# Reading a minibinder interface with a pathogenesis-related leaf protein

The target is pathogenesis-related leaf protein 4-like, from Pentapetalae, or possibly one domain of it.

Target sequence: MDILKTTFIVFVVLAMAHSSLAQNTPKDIVIVHNKARAEVGVPLPPLKWNDTLASYAHDYATTKLAECKLVHSDGPYGENLAMGYGEFSAVDAVNLWVGEKPNYEYATNSCKSGMCGHYTQVVWRNTLQVGCARLKCQNGEAWFVSCNYYPPGNYIGERPY

Starting minibinder, 92 residues: QDPIHVNGFTIALPIELKNNPHYQKIVALFEKLKELVKKGASEEEIEKIQDQIEEATEEALEELEGAEKDEENKKLLKFLKNSQLALAFMRQ

Here is the predicted structure of the unmutated complex.
Amino acid sequence: MDILKTTFIVFVVLAMAHSSLAQNTPKDIVIVHNKARAEVGVPLPPLKWNDTLASYAHDYATTKLAECKLVHSDGPYGENLAMGYGEFSAVDAVNLWVGEKPNYEYATNSCKSGMCGHYTQVVWRNTLQVGCARLKCQNGEAWFVSCNYYPPGNYIGERPY
Amino acid sequence: QDPIHVNGFTIALPIELKNNPHYQKIVALFEKLKELVKKGASEEEIEKIQDQIEEATEEALEELEGAEKDEENKKLLKFLKNSQLALAFMRQ
């Protein structure tokens, strides 16, 4: 038995399993937010997880599982919502929001061709904290993901950074 | 002043404009829009309020034409432009 090949295979399987596991932890969510924030070309403070924001997101999302529609809570926090079918993780939701980056035109502070407001909240400089929840809709097929942000971003007329 | 949060956007409410009739009308319409969105109103009802905001904003811009050098009018102009921008973001 070649122990070196066995060790390498186990390492690869563990690494692949780690990279393919559900990406739903507070750490996973904060990492992908901060990756996007690091990529805007100026220094942004990294976000930190906040359990109060996560509880707010969880409680709100719980009230939405029957209809499973993306209706904002309109509370005192910034808020991004997403819904997806199948293996839709919290990191998948953040990647959808960050995927709006090409729609954002910094020079005019506008959206060129679609939505960009999820992206601008992710990279909002004055936002310091995030908390999220991911719950399965009652139809059993979709996931509802809510993230809340403090201080709130997306002040109309202000640039995110 | 507490901003208006609607559809994932934050609309600042400058206290200096609180007595301006155009500002008052537009803020009231945004508050009504927020209420309609929260209760799941139809797309038709939401579009109607958005059209009213657009109309009120355009009326205010027309009255402001040529008077933008006054500091209160500069702040009103900024608020009116932000109203237009908010509608552009929301109608996507």
């Amino acid at each position: 038995m070649d122990i070196l090949k066995t060790t390498f295979i186990v390492f690869v399987v563990l690494a692949m399993a780690h990279s393919s596991l559900a990406q739903n932890t507070p750490k996973d969510i904060v990492i992908v937010h901060n990756k996007a924030r690091a990529e805007v070309g100026v220094p942004l403070p990294p976000l930190k997880w906040n359990d109060t924001l996560a509880s707010y997101a969880h409680d709100y999302a719980t009230t939405k599982l029957a209809e499973c529609k993306l209706v904002h809570s309109d509370g005192p926090y910034g808020e991004n919502l997403a819904m997806g079918y199948g293996e839709f993780s919290a990191v998948d939701a953040v990647n959808l929001w960050v995927g709006e980056k090409p729609n954002y035109e910094y020079a005019t502070n506008s959206c060129k061709s679609g939505m960009c407001g999820h992206y601008t909240q992710v990279v909002w400089r004055n936002t310091l904290q995030v908390g999220c929840a991911r719950l399965k809709c009652q139809n059993g097929e979709a996931w509802f993901v809510s993230c809340n942000y403090y201080p709130p971003g997306n002040y109309i007329g202000e640039r995110p950074y | 002043q507490d901003p208006i949060h609607v559809n994932g956007f934050t609309i600042a409410l400058p206290i200096e404009l609180k007595n301006n009739p155009h500002y008052q009308k537009i803020v009231a319409l945004f508050e009504k829009l927020k209420e309609l969105v929260k209760k799941g109103a139809s797309e038709e009802e939401i579009e109607k309020i958005q059209d009213q905001i657009e109309e009120a904003t355009e009326e205010a811009l027309e009255e402001l034409e040529g008077a933008e050098k006054d500091e209160e009018n500069k702040k009103l102009l900024k608020f009116l432009k932000n109203s237009q921008l908010a509608l552009a973001f929301m109608r996507q």

The site consists mostly of target loops, around Val71 to Tyr77, Asn109 to Cys116 and Pro152 to Gly157. The binder's second strand pairs with the last of these through backbone hydrogen bonds from its Thr10 to target Asn154 and Ile156. All structures here are computer models, so every effect on binding is a prediction, not a measurement.

Each design is compared with the working design, the best so far.

## Leucine in place of Asn82

Binder Asn82, in the third helix, rests against target Ile156. What happens with leucine, similar in size but nonpolar?

Result: Predicted affinity falls, and Asn82 stays. The model cannot place this binder reliably, so no contacts explain the loss.

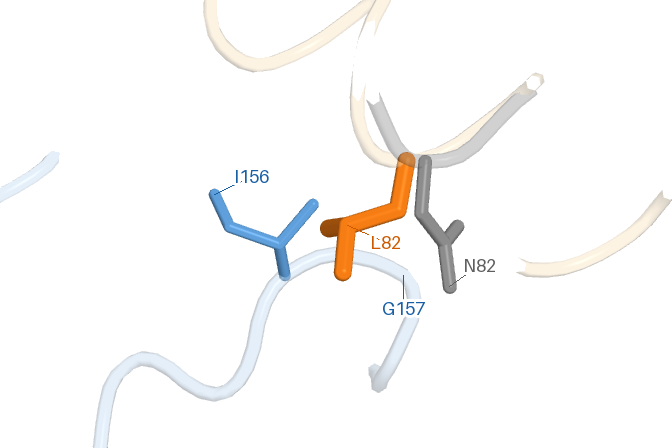
Leucine (orange) in place of Asn82 (gray), overlaid on the earlier pose, with target Ile156 and Gly157 (blue). Only one of the repeated predictions is pictured each time, with dashes for its possible hydrogen bonds; a bond that most other predictions lack is treated as absent in the text.

## Tryptophan in place of Phe9

On the binder's second strand, Phe9 also touches target Ile156. How does a larger aromatic ring fare?

Result: Predicted affinity rises, and Trp9 enters the working design. It keeps the Ile156 contact and reaches target Gly117 and Asn154, probably burying more surface under its broader ring.

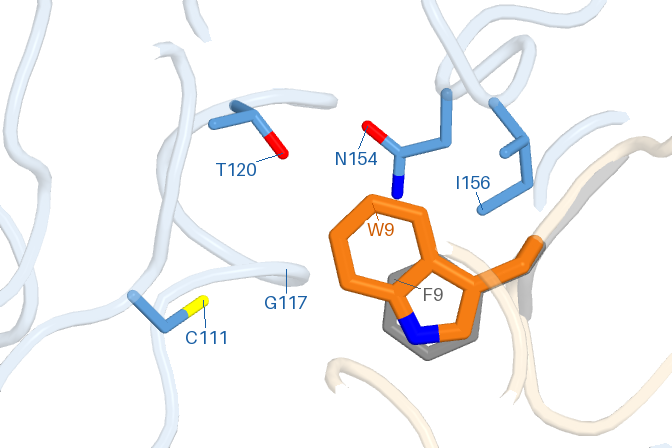
Tryptophan in place of Phe9, with target Cys111, Gly117, Thr120, Asn154 and Ile156.

## Glutamine in place of Asn82

Glutamine preserves the amide of binder Asn82 but adds a carbon. What does that do beside target Ile156?

Result: The swap lowers predicted affinity and is dropped. No trustworthy pose emerges. Since leucine also loses, the position may prefer a side chain both short and polar.

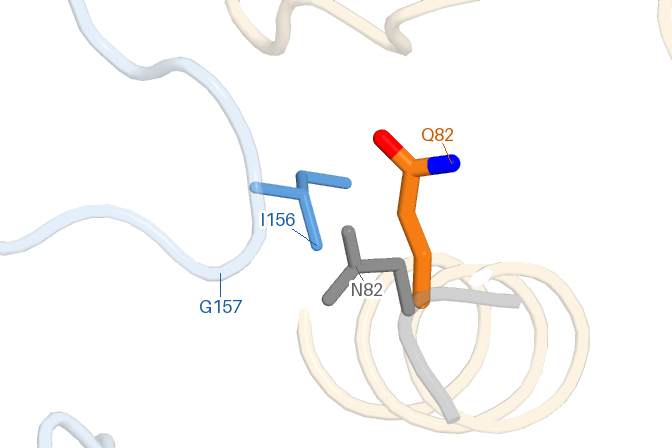
Glutamine in place of Asn82, with target Ile156 and Gly157.

## Aspartate in place of Gly8

Gly8, in a binder loop, hydrogen-bonds through its backbone to target Asn154. What follows from adding an acidic side chain?

Result: Predicted affinity falls sharply, so Gly8 remains. The binder's placement becomes uncertain. Glycine allows backbone angles that other residues resist, and this turn may need them.

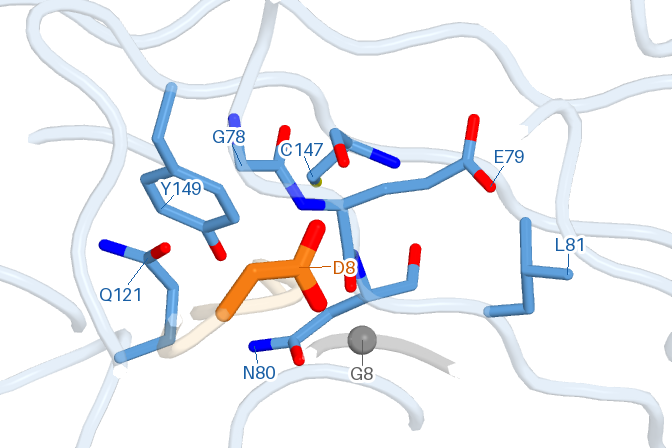
Aspartate in place of Gly8, overlaid on the earlier pose, with target residues including Glu79, Asn80, Gln121 and Tyr149.

## Methionine in place of Pro3

Pro3, on the binder's first strand, lies against target Tyr155. How does a long, flexible, nonpolar side chain compare?

Result: Predicted affinity rises, and Met3 is carried forward. It touches target Pro76 instead, while binder Trp9 gains target Cys111. Binder His5 and Asn7 lose their contacts with target Asp74, so the new nonpolar packing seems to outweigh those losses.

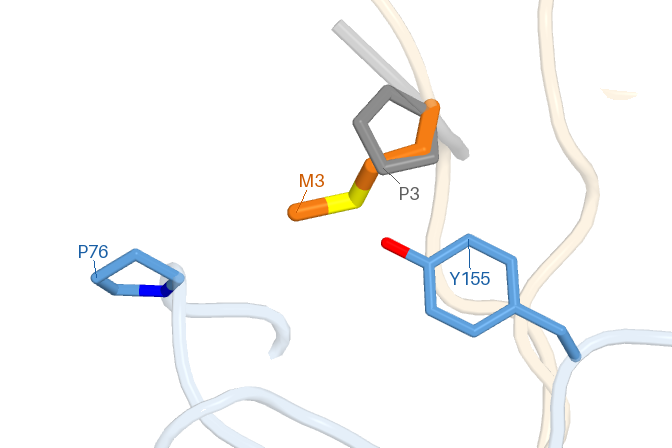
Methionine in place of Pro3, with target Pro76 and Tyr155.

## Valine in place of Gln92

The binder ends in Gln92, which has no lasting contact with the target. Does a compact hydrophobic residue change anything?

Result: Predicted affinity rises, and the working design takes Val92. It settles against target Cys111 and Gly114, plausibly anchoring the chain's end. Elsewhere, binder Lys38 gains target Val71, and binder Phe89 gains target Asn109.

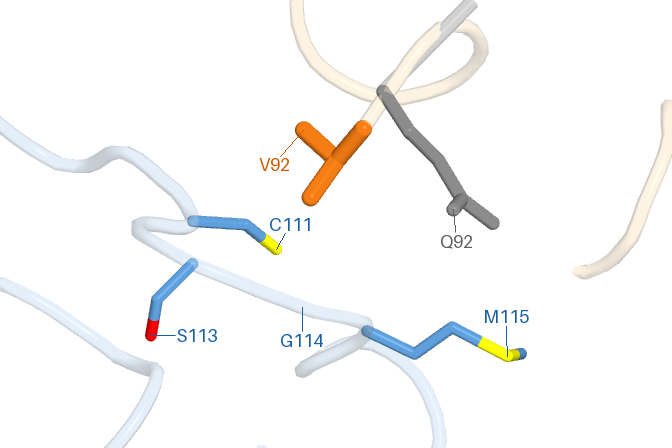
Valine in place of Gln92, with target Cys111, Ser113, Gly114 and Met115.

## Aspartate in place of Asn7

Binder loop residue Asn7 now only grazes target His72. What does a negative charge of nearly the same shape do?

Result: The swap raises predicted affinity and is kept. Asp7 touches His72 just as lightly, so the contacts do not explain the gain.

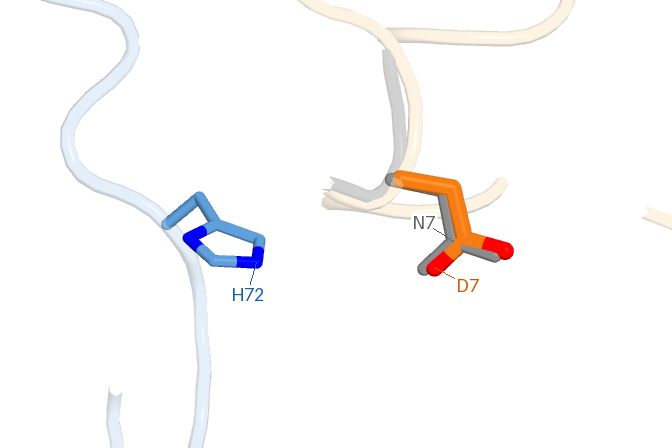
Aspartate in place of Asn7, with target His72.

## Serine in place of Lys34

Lys34, in the binder's first helix, leans on target Asp74. What if it becomes short and neutral?

Result: Predicted affinity falls steeply, and Lys34 is retained. Serine hardly reaches Asp74. Both lysine's length and its positive charge probably matter near this acidic residue.

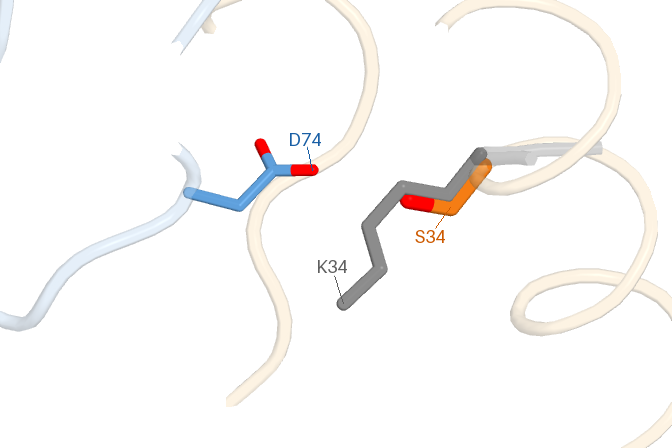
Serine in place of Lys34, with target Asp74.

## Glutamate in place of Lys38

One helical turn along, binder Lys38 touches target Val71 and forms a salt bridge with target Asp74. What does reversing its charge do?

Result: Predicted affinity falls, leaving Lys38 in place. Glu38 puts a negative charge near Asp74, likely turning attraction into repulsion.

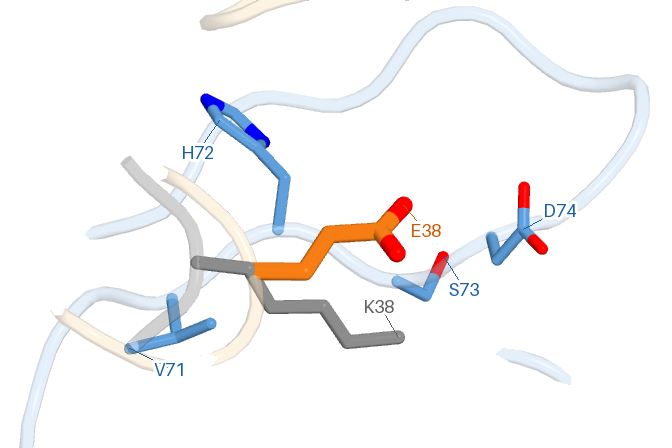
Glutamate in place of Lys38, with target Val71, His72, Ser73 and Asp74.

## Glycine in place of Ala86

Ala86, in the binder's third helix, sits against target Ile156. What happens without its methyl group?

Result: There is a large fall in predicted affinity, and Ala86 stays. Glycine scarcely meets Ile156. Binder Trp9 also loses target Cys111, and binder Phe89 loses target Asn109 and Cys116. A packing gap or a less stable helix could loosen the whole patch.

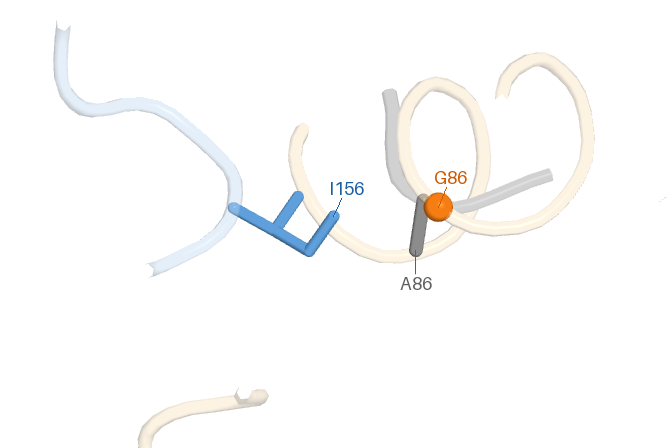
Glycine in place of Ala86, with target Ile156.

## Glycine in place of Lys34

Binder Lys34 lies against target Asp74. How does the design fare with no side chain there?

Result: Predicted affinity falls, and the swap is set aside. Gly34 makes no consistent target contact, again suggesting a need for reach or charge. Binder His5 regains Asp74, which may be why the fall is smaller than with serine.

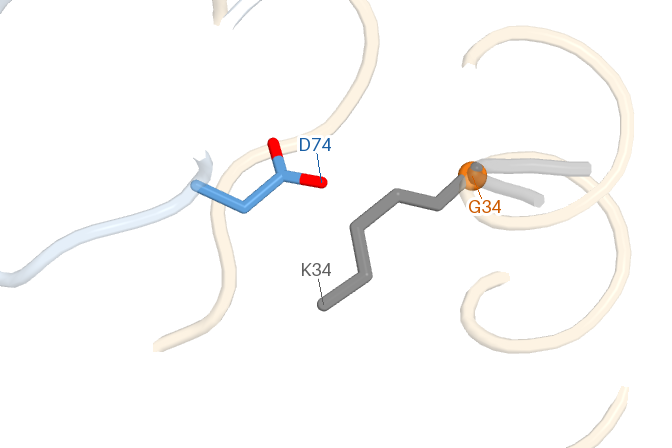
Glycine in place of Lys34, with target Asp74.

## Leucine in place of Lys75

Lys75, in the binder's third helix, has no regular partner on the target. Does trading its charge for a hydrophobic group matter?

Result: Predicted affinity is about unchanged, and the working design keeps Lys75. Leucine finds no partner either, presumably because the position lies outside the interface.

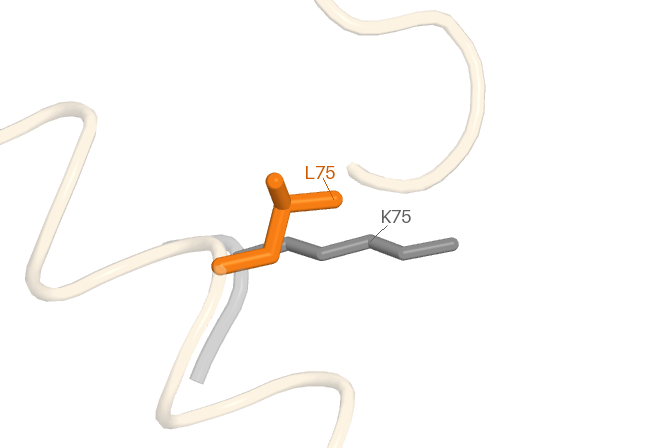
Leucine in place of Lys75, with no target residue near enough to show.

## Phenylalanine in place of Ala86

Binder Ala86 meets target Ile156 with a methyl group. What does a full aromatic ring do there?

Result: Predicted affinity holds roughly level, so alanine remains. Phe86 still touches Ile156, while binder Lys38 loses target Val71. Taken with the glycine design, this suggests that a side chain is needed but extra bulk brings no net benefit.

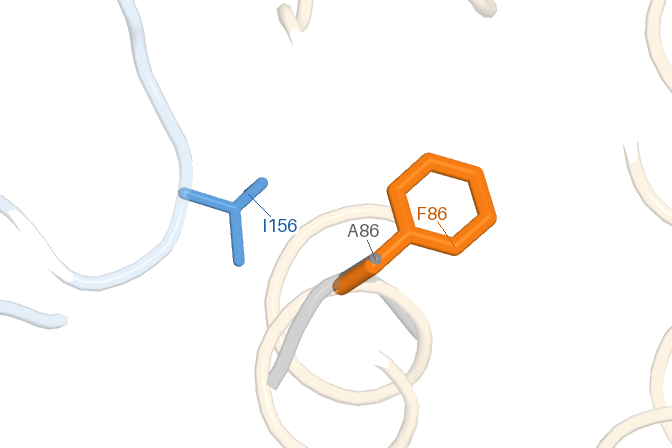
Phenylalanine in place of Ala86, with target Ile156.

## Alanine in place of Val92

Val92, at the binder's end, contacts target Cys111 and Gly114. How does a smaller nonpolar residue compare?

Result: Predicted affinity falls, and Val92 is retained. Alanine only brushes Cys111, and binder Met3 and Lys38 lose target Pro76 and Val71, respectively. Valine's branches appear to help seat the binder.

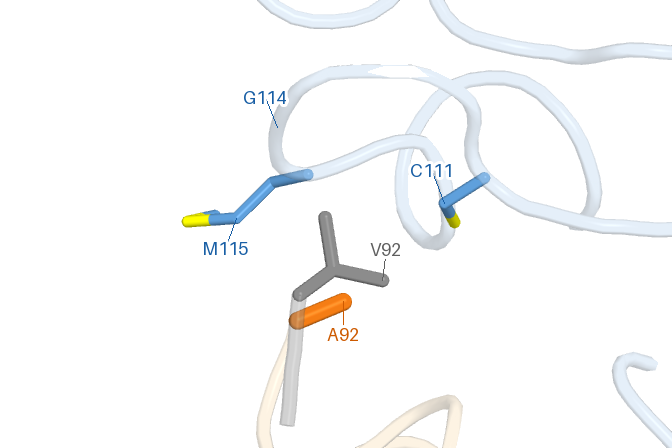
Alanine in place of Val92, with target Cys111, Gly114 and Met115.

## Tryptophan in place of Phe89

Phe89, in the binder's third helix, nestles among target Asn109, Ser110, Cys111, Cys116 and Ile156. What comes of enlarging this ring?

Result: Predicted affinity falls sharply, and Phe89 stays. Trp89 has the same neighbors, but binder Trp9 and Val92 lose target Cys111, and binder Lys38 loses target Val71, though binder His5 gains target Pro76. The larger ring may push nearby binder residues out of position.

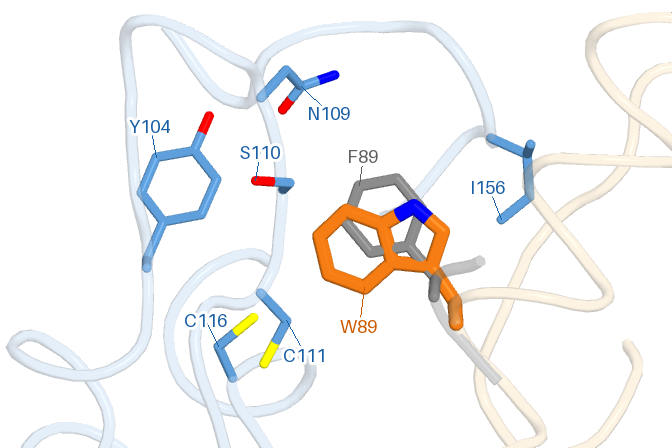
Tryptophan in place of Phe89, with target Tyr104, Asn109, Ser110, Cys111, Cys116 and Ile156.

## The design with Met3, Asp7, Trp9 and Val92

The best design overall carries methionine in place of Pro3, aspartate in place of Asn7, tryptophan in place of Phe9 and valine in place of Gln92. Its predicted affinity is far above that of the start, and its interface is modeled with confidence.

Final sequence: QDMIHVDGWTIALPIELKNNPHYQKIVALFEKLKELVKKGASEEEIEKIQDQIEEATEEALEELEGAEKDEENKKLLKFLKNSQLALAFMRV

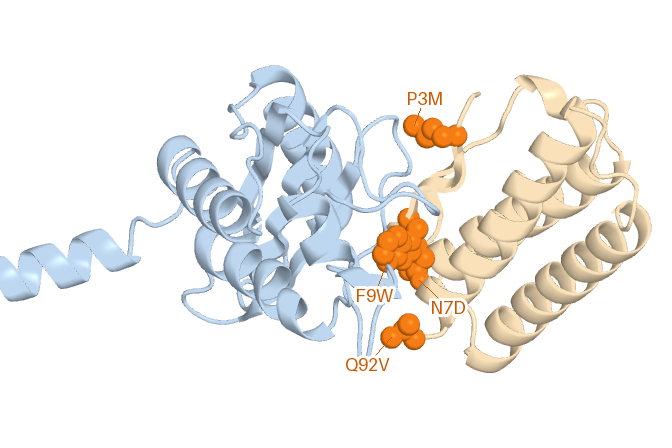
The final complex, with the target pale blue, the binder pale orange and the swapped side chains as orange spheres.

## What this target wants from a binder

The predictions favor a binder built around target Ile156. Binder Thr10 pairs with the backbone of that loop, and binder His5 hydrogen-bonds to the backbone of target Gly75 and Tyr77, though no swap tests either. Around Ile156, the favored binder residues are a broad tryptophan at 9, a short polar asparagine at 82, at least a methyl group at 86 and phenylalanine at 89.

At the edges, the models favor nonpolar binder residues, with Met3 on target Pro76 and Val92 on target Cys111 and Gly114. They also prefer long, positive side chains at binder positions 34 and 38, facing target Asp74, and aspartate at 7 for reasons that remain unclear.

The swaps to avoid, by these predictions, are aspartate in place of binder Gly8, shortening Lys34 or Val92, a negative charge at 38, leucine or glutamine at 82, glycine at 86 and tryptophan at 89.